# A minibinder against secretory phospholipase A2

The target was a secretory phospholipase A2 from Pleosporales.

Target sequence: MKSTILTTAFLAFTSLATAAVTPRQSSLQSITDNYVFSISISQFISNRNSKTGPAELDWDSDGCSSSPDNPFGFDFINSCYRHDFGYRNFKKQSRFTDANKARIDSNFKTDMFNQCKSENFQDACEATATVYYEAVKAFGKKRAVEILEARRARAKEVEKGNAD

Starting binder sequence: MSEERIKEVVKFFKENGILELLKDVADNAMKENGMSPEEIEEYLIKKFKDQTGGDEEDIELFKVLLRIVLREFQ

Predicted structure:
Amino acid sequence: MKSTILTTAFLAFTSLATAAVTPRQSSLQSITDNYVFSISISQFISNRNSKTGPAELDWDSDGCSSSPDNPFGFDFINSCYRHDFGYRNFKKQSRFTDANKARIDSNFKTDMFNQCKSENFQDACEATATVYYEAVKAFGKKRAVEILEARRARAKEVEKGNAD
Amino acid sequence: MSEERIKEVVKFFKENGILELLKDVADNAMKENGMSPEEIEEYLIKKFKDQTGGDEEDIELFKVLLRIVLREFQ
């Protein structure tokens, strides 16, 4: 078959691309996908806390500085940890495509809405999660967090000035 | 939802910068869609209904938050 010969010659150069994904790298990608898309958030956090899995995994996270304080009880920090894990490891594995970004962002929304099911004020929680999700879609998470942190600093300055 | 509860949520959103983030989302949406503040209110309410399944308490809370934000454009 002529496409097989072209594939063989082209795959001799694209076999370098195939050889760039070793059995170790394929296992790493499969474990990453399982952690981001398949396990419960509770299991993900357990694995994060113990750093269970291949040493190549990147567990670093800027968090979600907009985590709700009491009295509202909206705690999205774990959702932000998984979202950061997805972004960082997909980038490190050269898999951070638009399609994979969309999948990771969609899981971020799901994780936050699932957290809201255990919150006392589910409607306020879902409003908060919606604002985060729309900001992530519009600006990306890193930019959205930067905007939010700058707005929090400005809001605290106004509150501090009003107090004294 | 009681008026006191709503005030607590508004205060929480202001203190954590979430209300300001909502303002930036609304501003971006108005620019991208060529919409006035009145038009974008209906648009964003529809998006919120899609995200939350249309619980009336959720929608009323989001209307209050959004109206606070949109008054700053007027």
């Amino acid at each position: 078959m002529k496409s097989t010969i072209l594939t063989t010659a082209f795959l001799a150069f694209t076999s370098l691309a195939t050889a760039a994904v070793t059995p170790r790298q394929s296992s790493l990608q499969s474990i990453t996908d399982n952690y981001v898309f398949s396990i419960s958030i509770s299991q993900f956090i357990s694995n994060r806390n113990s750093k269970t899995g291949p040493a190549e995994l990147d567990w670093d996270s800027d968090g979600c500085s907009s985590s709700p304080d009491n009295p509202f009880g909206f705690d999205f920090i774990n959702s932000c940890y998984r979202h950061d894990f997805g972004y960082r490891n997909f980038k490190k594995q050269s898999r951070f495509t638009d399609a994979n970004k969309a999948r990771i962002d969609s899981n971020f929304k799901t994780d936050m809405f699932n957290q809201c099911k255990s919150e006392n004020f589910q409607d306020a929680c879902e409003a908060t999660a919606t604002v985060y999700y729309e900001a992530v879609k519009a600006f990306g998470k890193k930019r959205a967090v930067e905007i939010l942190e700058a707005r929090r600093a400005r809001a605290k300055e106004v509150e501090k000035g009003n107090a004294d | 939802m009681s008026e006191e509860r709503i005030k607590e949520v508004v205060k929480f959103f202001k203190e954590n910068g979430i209300l300001e983030l909502l303002k930036d989302v609304a501003d971006n949406a108005m620019k991208e869609n060529g919409m006035s503040p009145e038009e974008i209110e209906e648009y964003l309410i529809k998006k919120f209904k899609d995200q939350t399944g249309g619980d009336e308490e959720d929608i009323e809370l989001f209307k209050v938050l959004l109206r606070i934000v949109l008054r700053e454009f007027q």

Every structure and every effect on binding reported here was computed, not measured in an experiment.

## Helix 1 and the middle of helix 3

Trial 1. The binder bearing V9R + N16H was predicted to stick to the target far worse than its parent, the starting design. In helix 1 of the parent, V9 rested against target A124, while N16, in the following loop, grazed target L148 and R152. The variant could not be placed reliably on the target. A long, charged arginine may have suited the small, nonpolar A124 poorly, but its effect could not be separated from that of the histidine. Both substitutions were dropped.

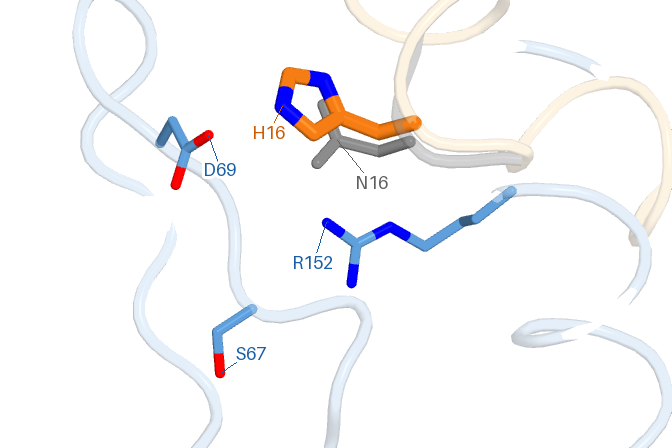
Binder N16H near target S67, D69 and R152, with the variant laid onto the parent's pose, the old side chain gray, the new one orange and target residues blue. Dashes in these pictures mark polar contacts in a single prediction; the text goes by what most predictions agree on, which may be fewer bonds.

Trial 2. The change was F48M, and the predicted verdict was strongly stabilizing for binding. Binder F48 in helix 3 had packed against target T130, which the methionine only brushed. New contacts appeared in helix 1, where binder E8, F12 and F13 met target F121, A124 and V131, respectively. Exchanging a rigid ring for a flexible chain may have let the binder settle more closely elsewhere. This variant became the parent.

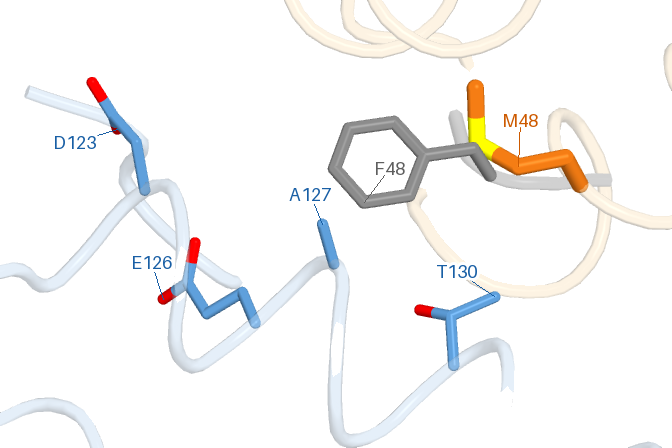
Binder F48M beside target D123, E126, A127 and T130.

## The nonpolar contacts of helices 1 and 2

Trial 3. The computed effect of N28Y on binding was highly detrimental. Binder N28 in helix 2 had lain against target F139. A tyrosine could in principle pack well with a phenylalanine, but the variant gave no dependable complex, so no new contacts were available to explain the loss. The parent was retained.

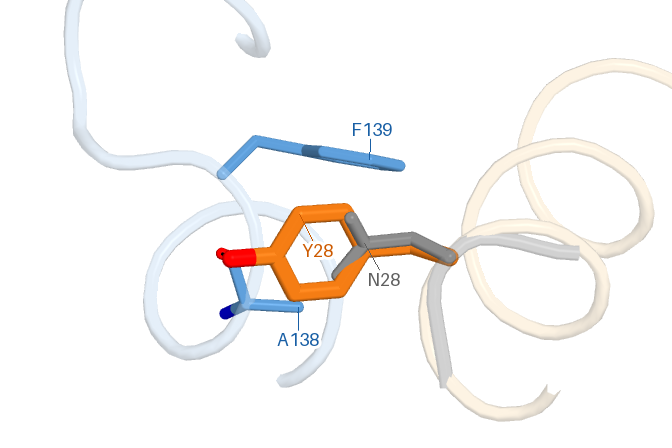
Binder N28Y beside target A138 and F139.

Trial 4. The binder with F13I + E15H was a much weaker predicted hit than the parent. Binder F13 had spanned target A127, T128 and V131, whereas the isoleucine reached only target A124. Binder H15 removed the like-charge pairing of E15 with target E159 but found no consistent partner. In helix 3, binder K47 and Q51 lost their polar bonds to target E134, and Q51 also left target Y133. The smaller side chain at position 13 plausibly covered the surface less well, though it was not tested alone. Neither substitution was kept.

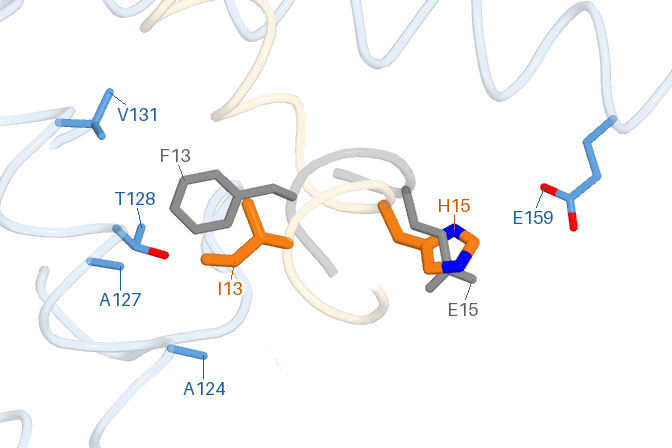
Binder F13I + E15H with target A124, A127, T128, V131 and E159.

Trial 5. R5P + I18V versus the parent came out far weaker in the prediction. Binder R5 had formed a salt bridge with target D123, and binder I18 had covered target T128 and V131. The variant's position on the target was uncertain. Proline removes the charge and can disrupt a helix, while valine shortens a nonpolar contact, so either could have been responsible. The pair was discarded.

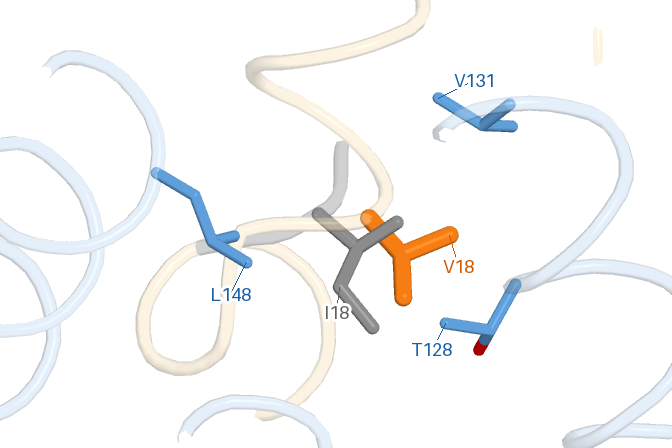
Binder I18V near target T128, V131 and L148, with the variant laid onto the parent's pose.

## Polar positions around the interface

Trial 6. The binder bearing Q51M was predicted to hold the target far less well than the parent. Binder Q51 had made a backbone hydrogen bond with target K109 and a hydrogen bond to target E134, while leaning on target K109 and Y133. The methionine packed against target K109, F113 and T130 without those bonds. Binder T52 and L61 gained contacts with target F113 and D123, but binder K47 lost its salt bridge to target E134 and binder F62 left target A127. In this parent, the added packing apparently did not repay the lost polar network, and Q51 stayed.

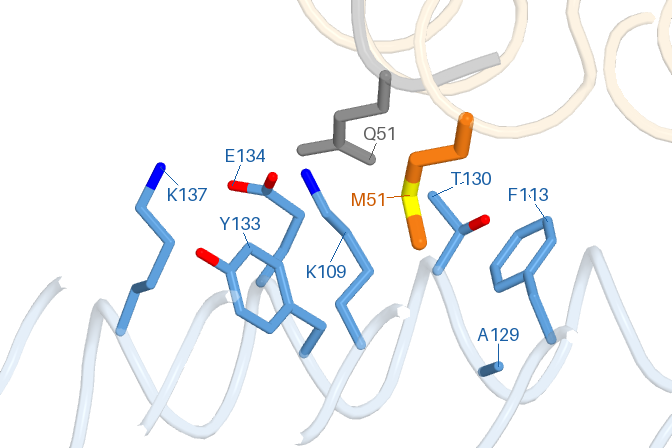
Binder Q51M among target K109, F113, T130, Y133 and E134.

Trial 7. The change was N28D, and the modelled verdict was strongly destabilizing for binding. Binder N28 had touched target F139, and no trustworthy arrangement emerged for the variant. Aspartate is nearly the size of asparagine, so the likelier difficulty was a negative charge next to a nonpolar ring, where it would be costly to strip of water. The parent was unchanged.

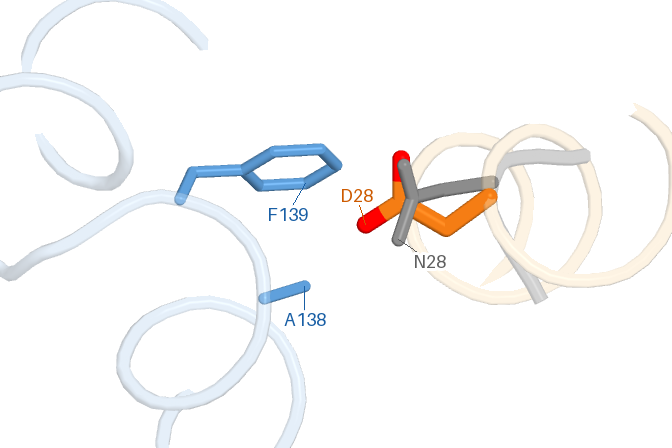
Binder N28D near target A138 and F139, with the variant laid onto the parent's pose.

Trial 8. The effect of E8W + G17Q on predicted binding was severely detrimental. Binder E8 had rested on target F121, and binder G17, in the loop before helix 2, lay just within reach of target L148, R151, R152 and A155. The variant had no well-defined binding mode. The tryptophan may have been too bulky, or the loop may have needed a backbone shape that glycine adopts most easily. Both substitutions were set aside.

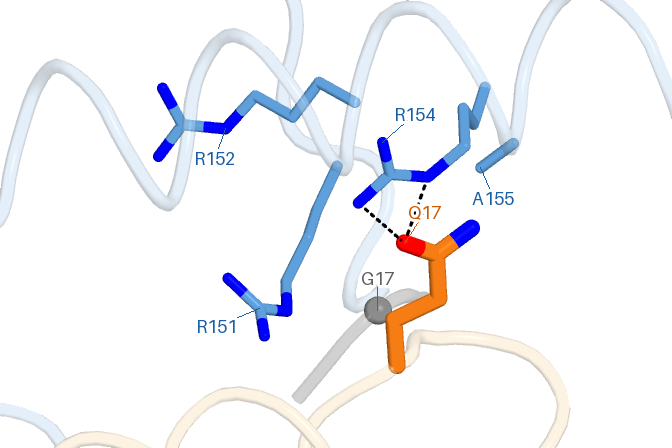
Binder G17Q near target R151, R152, R154 and A155.

Trial 9. The binder with D24G + K47R was a far weaker computed hit than the parent. Binder D24 had touched target F139 and paired with target R151. Binder K47 had paired with target E134, close to the like charge of target K137. No reliable complex was obtained. Glycine could have loosened helix 2, and arginine, though still positive, has a different reach and shape from lysine. The cause remained unresolved, and the parent stood.

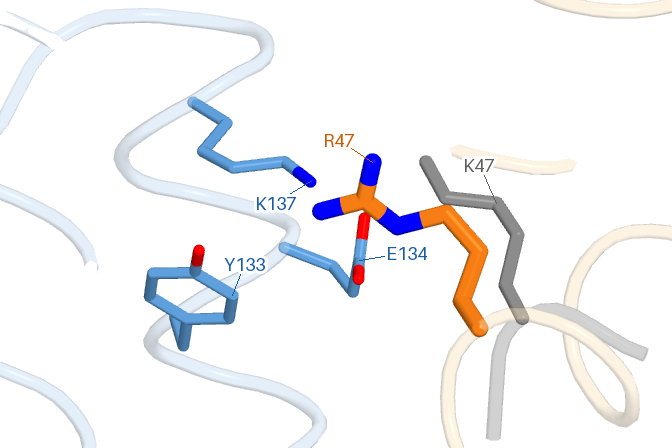
Binder K47R near target Y133, E134 and K137, with the variant laid onto the parent's pose.

Trial 10. E20Y versus the parent was about equivalent in predicted binding. Binder E20 in helix 2 had lain along target R151, and the tyrosine did the same, while binder T52 picked up a contact with target F113. Arginine can accommodate either an acid or an aromatic ring as a neighbour, which may explain the tolerance. The substitution was not carried forward.

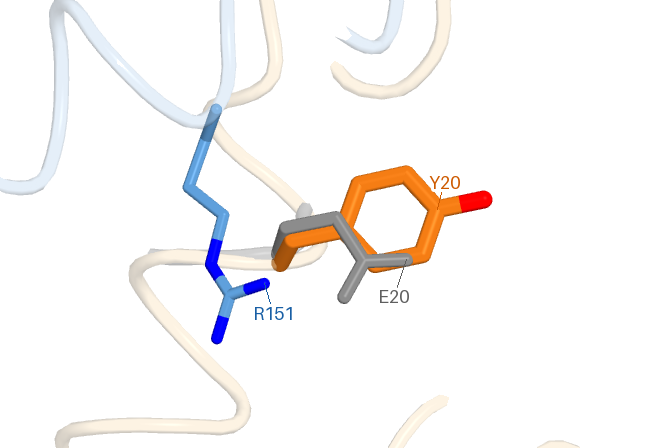
Binder E20Y beside target R151.

## Helices 2 and 3 around target E134 and F139

Trial 11. The binder bearing N28Y + K47E was predicted to stick to the target better than the parent. Binder Y28 covered target A138 as well as F139. Binder E47 gave up the lysine's salt bridge to target E134, now a nearby like charge, and formed a salt bridge and a backbone hydrogen bond with target K109. Binder Y43 took up target E134 through packing and a hydrogen bond. In helix 1, binder F13 gained target A124, while binder M1 left target D123 and binder E8 and V9 left target F121.

N28Y alone had fared badly on this same parent in trial 3, so K47E made the difference between those variants. Whether the tyrosine helped once the glutamate was present remained unknown, because K47E was never tried alone. The double variant became the parent.

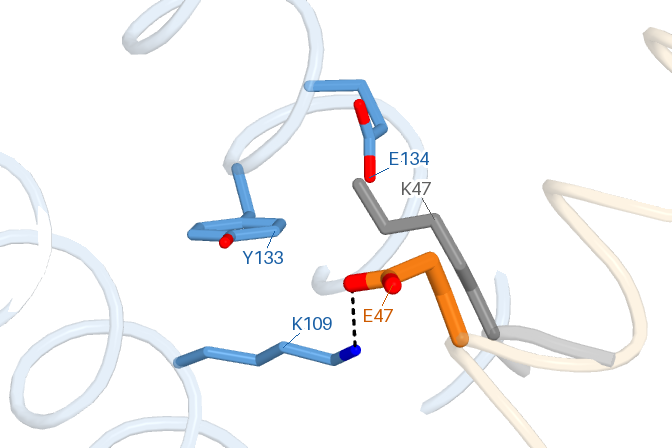
Binder K47E near target K109, Y133 and E134, with the previous binder laid onto the new pose.

Trial 12. The change was R5L + Y28L, and the computed verdict was strongly destabilizing for binding. In the parent, R5 paired with target D123 and Y28 lay over target A138 and F139. The variant could not be positioned with any certainty. Leucine offers neither arginine's charge nor tyrosine's broad face, and either loss might have mattered. Neither substitution was kept.

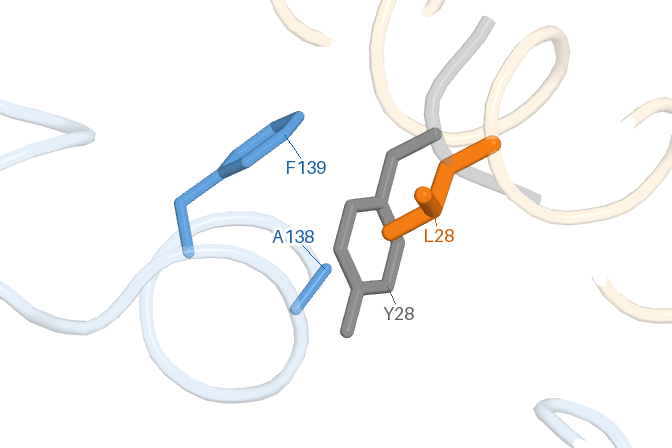
Binder Y28L beside target A138 and F139.

Trial 13. The predicted effect of D24M + L44R on binding was highly detrimental. Binder D24 had contacted target F139 and formed a salt bridge with target R151, while binder L44 sat against target E134. Methionine could not preserve that bridge. Arginine might have supplied another to target E134, but there was no credible bound structure to show this or to assign the loss. The parent was retained.

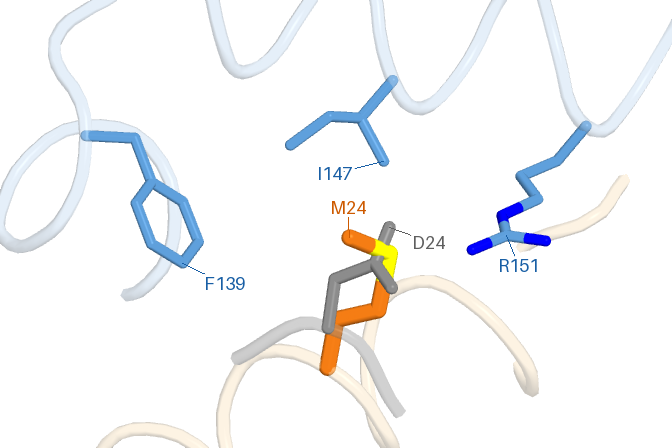
Binder D24M near target F139, I147 and R151.

Trial 14. The binder with L22I + Y28L was a much weaker modelled hit than the parent. Binder I22 still met target V131, as the leucine had, but binder I18 lost its contact with that valine. Binder L28 kept target F139 and no longer reached target A138. Isoleucine branches closer to the backbone than leucine and may have disturbed the fit around target V131, although reduced coverage at position 28 was also a plausible cause. The pair was dropped.

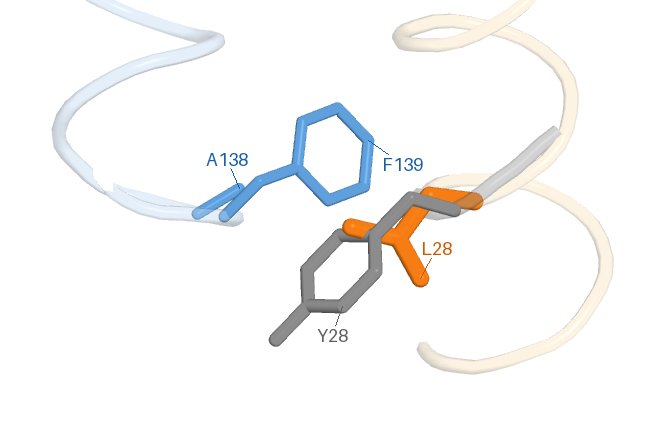
Binder Y28L with target A138 and F139.

## The flanks at target K109 and R151

Trial 15. E47Y + Q51H versus the parent was far weaker in predicted binding. Binder Y47 packed against target K109 and Y133 but lacked the glutamate's salt bridge and backbone hydrogen bond to K109. Binder H51 kept the glutamine's contacts with target K109 and F113 but not its hydrogen bond to target T110. Binder V9 and M48 gained contacts with target A124 and T130. As in trial 6, extra packing seemed a poor exchange for polar bonds along helix 3, and the parent stayed.

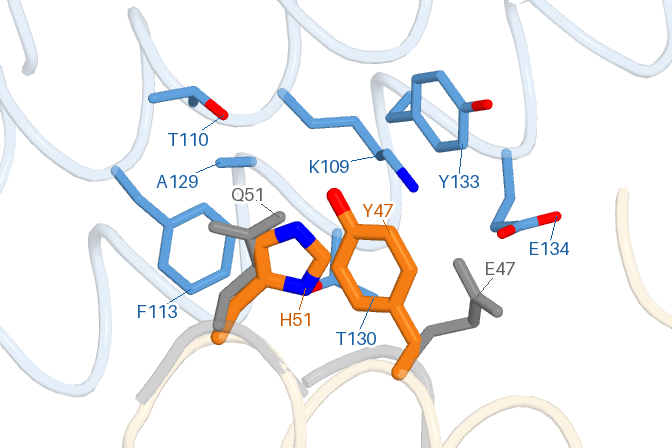
Binder E47Y + Q51H among target K109, T110, F113, T130, Y133 and E134.

Trial 16. The binder bearing D24A + Q51M was predicted to stick about as well as the parent. Binder A24 still touched target F139 but had no salt bridge to target R151. Binder M51 lay against target K109, T110 and F113, giving up the hydrogen bond to T110, and binder M48 gained target A127. Q51M had been very costly in trial 6, where bonds from binder Q51 and K47 to target E134 were lost. This parent had neither bond to lose, which may explain the difference, though compensation by D24A was possible. The pair was not adopted.

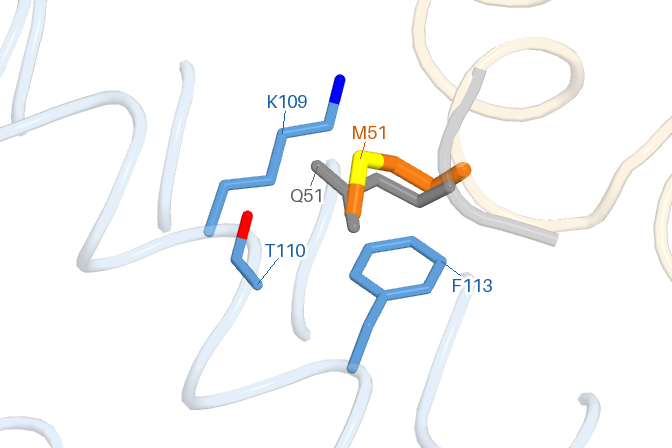
Binder Q51M beside target K109, T110 and F113.

Trial 17. The change was D24S, and the predicted verdict was roughly neutral for binding. Like the alanine, binder S24 kept the contact with target F139 and lost the salt bridge to target R151, while binder M48 again reached target A127. This single substitution suggested that the bridge was dispensable here, so its loss alone probably did not account for trials 9 and 13. The parent kept D24.

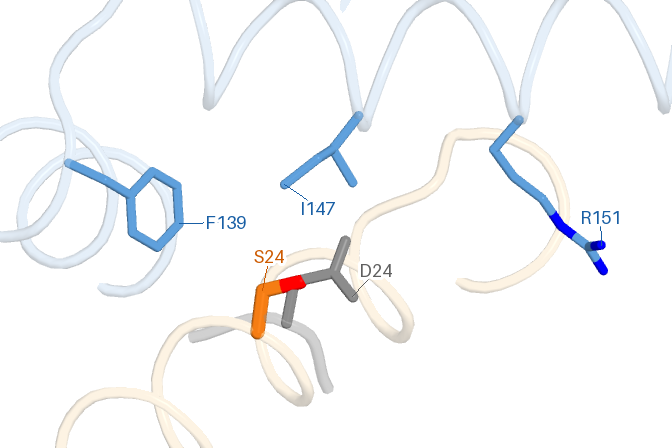
Binder D24S near target F139, I147 and R151.

## The end of helix 1

Trial 18. The computed effect of K14M + E15W on binding was severely detrimental. Binder K14 had only skimmed target A155, and binder E15 sat near the like charge of target E159. The variant yielded no convincing placement, and those sparse contacts did not explain so large a loss. As in trial 4, removing an apparent repulsion as part of a pair brought no net benefit. Both substitutions were discarded.

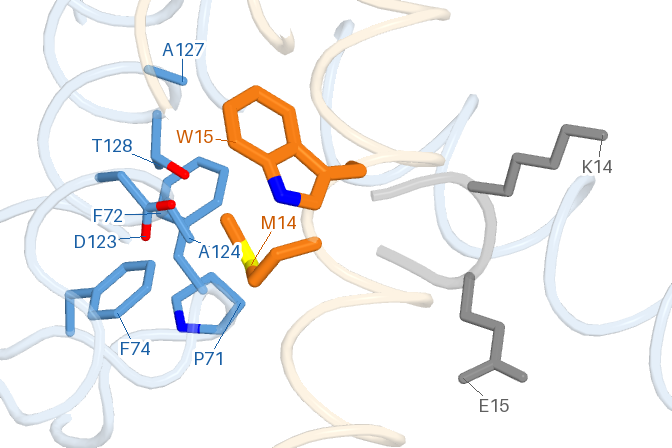
Binder K14M + E15W with target P71, F72, F74, D123, A124, A127 and T128, with the variant laid onto the parent's pose.

## Helices 3 and 4 opposite target E134 and E126

Trial 19. The binder with L44K + D58Q was a stronger predicted hit than the parent. Binder K44 preserved the leucine's packing against target E134 and added a salt bridge to it, despite the nearby positive charge of target K137. In helix 4, binder D58 had touched target D123 and faced the negative charges of both D123 and E126. The neutral glutamine instead lay against target E126 and hydrogen-bonded to it.

Elsewhere, binder M1 and V9 gained target D123, and V9 also gained target A124. Binder F13 left target A124, and binder Y43 released target E134. Both substitutions plausibly matched this acidic surface better, but neither was isolated. They were kept together.

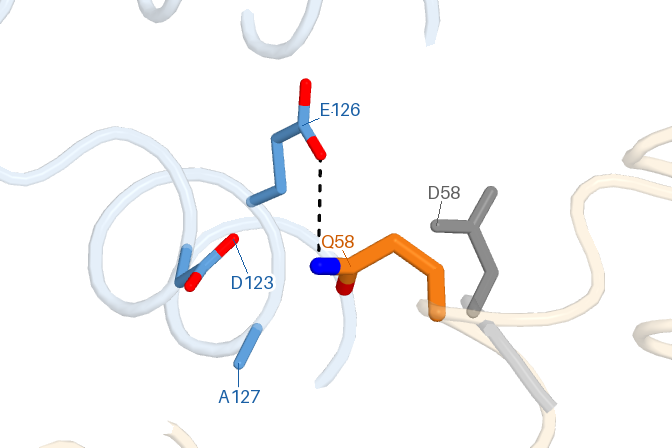
Binder D58Q near target D123, E126 and A127, with the previous binder laid onto the new pose.

## The whole interface

The best design came from trial 19 and carried N28Y + L44K + K47E + F48M + D58Q. Its predicted binding was far better than that of the starting design, and its interface was modelled with confidence.

Final binder sequence: MSEERIKEVVKFFKENGILELLKDVADYAMKENGMSPEEIEEYKIKEMKDQTGGDEEQIELFKVLLRIVLREFQ

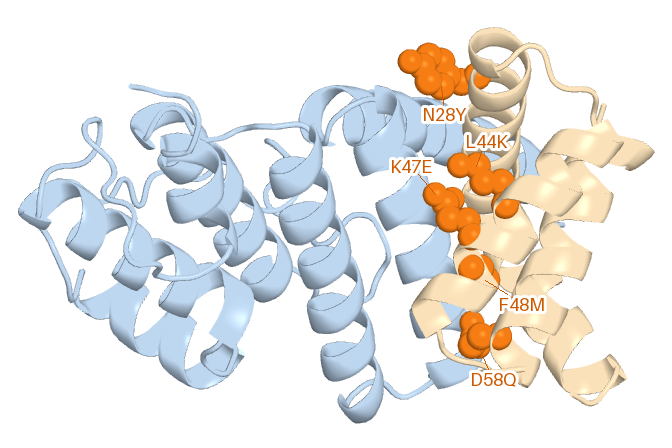
The final complex, with the target pale blue, the binder pale orange and the side chains that differ from the start shown as orange spheres.

The predictions favored a nonpolar binder face along the target surface from A124 to L148. Binder V9 and F12 covered target A124, with F12 also reaching target F74. Binder F13, I18, L21 and L22 surrounded target V131, binder V25 met target E134 and A135, and binder Y28 covered target A138 and F139. Variants that put a charge at position 9, shrank 13 or 18, or altered the branching at 22 all fared much worse, although each carried a second substitution. At position 48, methionine was strongly preferred to phenylalanine despite making less direct contact. Tyrosine at 28 was favored only in company with K47E.

Around that face, the predictions favored polar side chains matched to the target's charges: binder R5 opposite target D123, K44 opposite target E134, and a neutral Q58 opposite target E126. In the final model, binder E47 paired with target K137 rather than K109, and binder Q51 hydrogen-bonded to target K109 and Y133, so these positions appeared to suit polar groups even as their partners shifted. Binder E20 and D24 formed salt bridges with target R151 but were more forgiving, accepting tyrosine at 20 and serine or, alongside Q51M, alanine at 24.

The predictions argued against aspartate at binder position 28 and gave no reward for trading the polar bonds of 47 and 51 for packing. On the weaker evidence of paired substitutions, they also disfavored proline or leucine at 5, tryptophan at 8 or 15, replacement of the loop glycine at 17, glycine or methionine at 24, leucine at 28, and arginine at 44 or 47.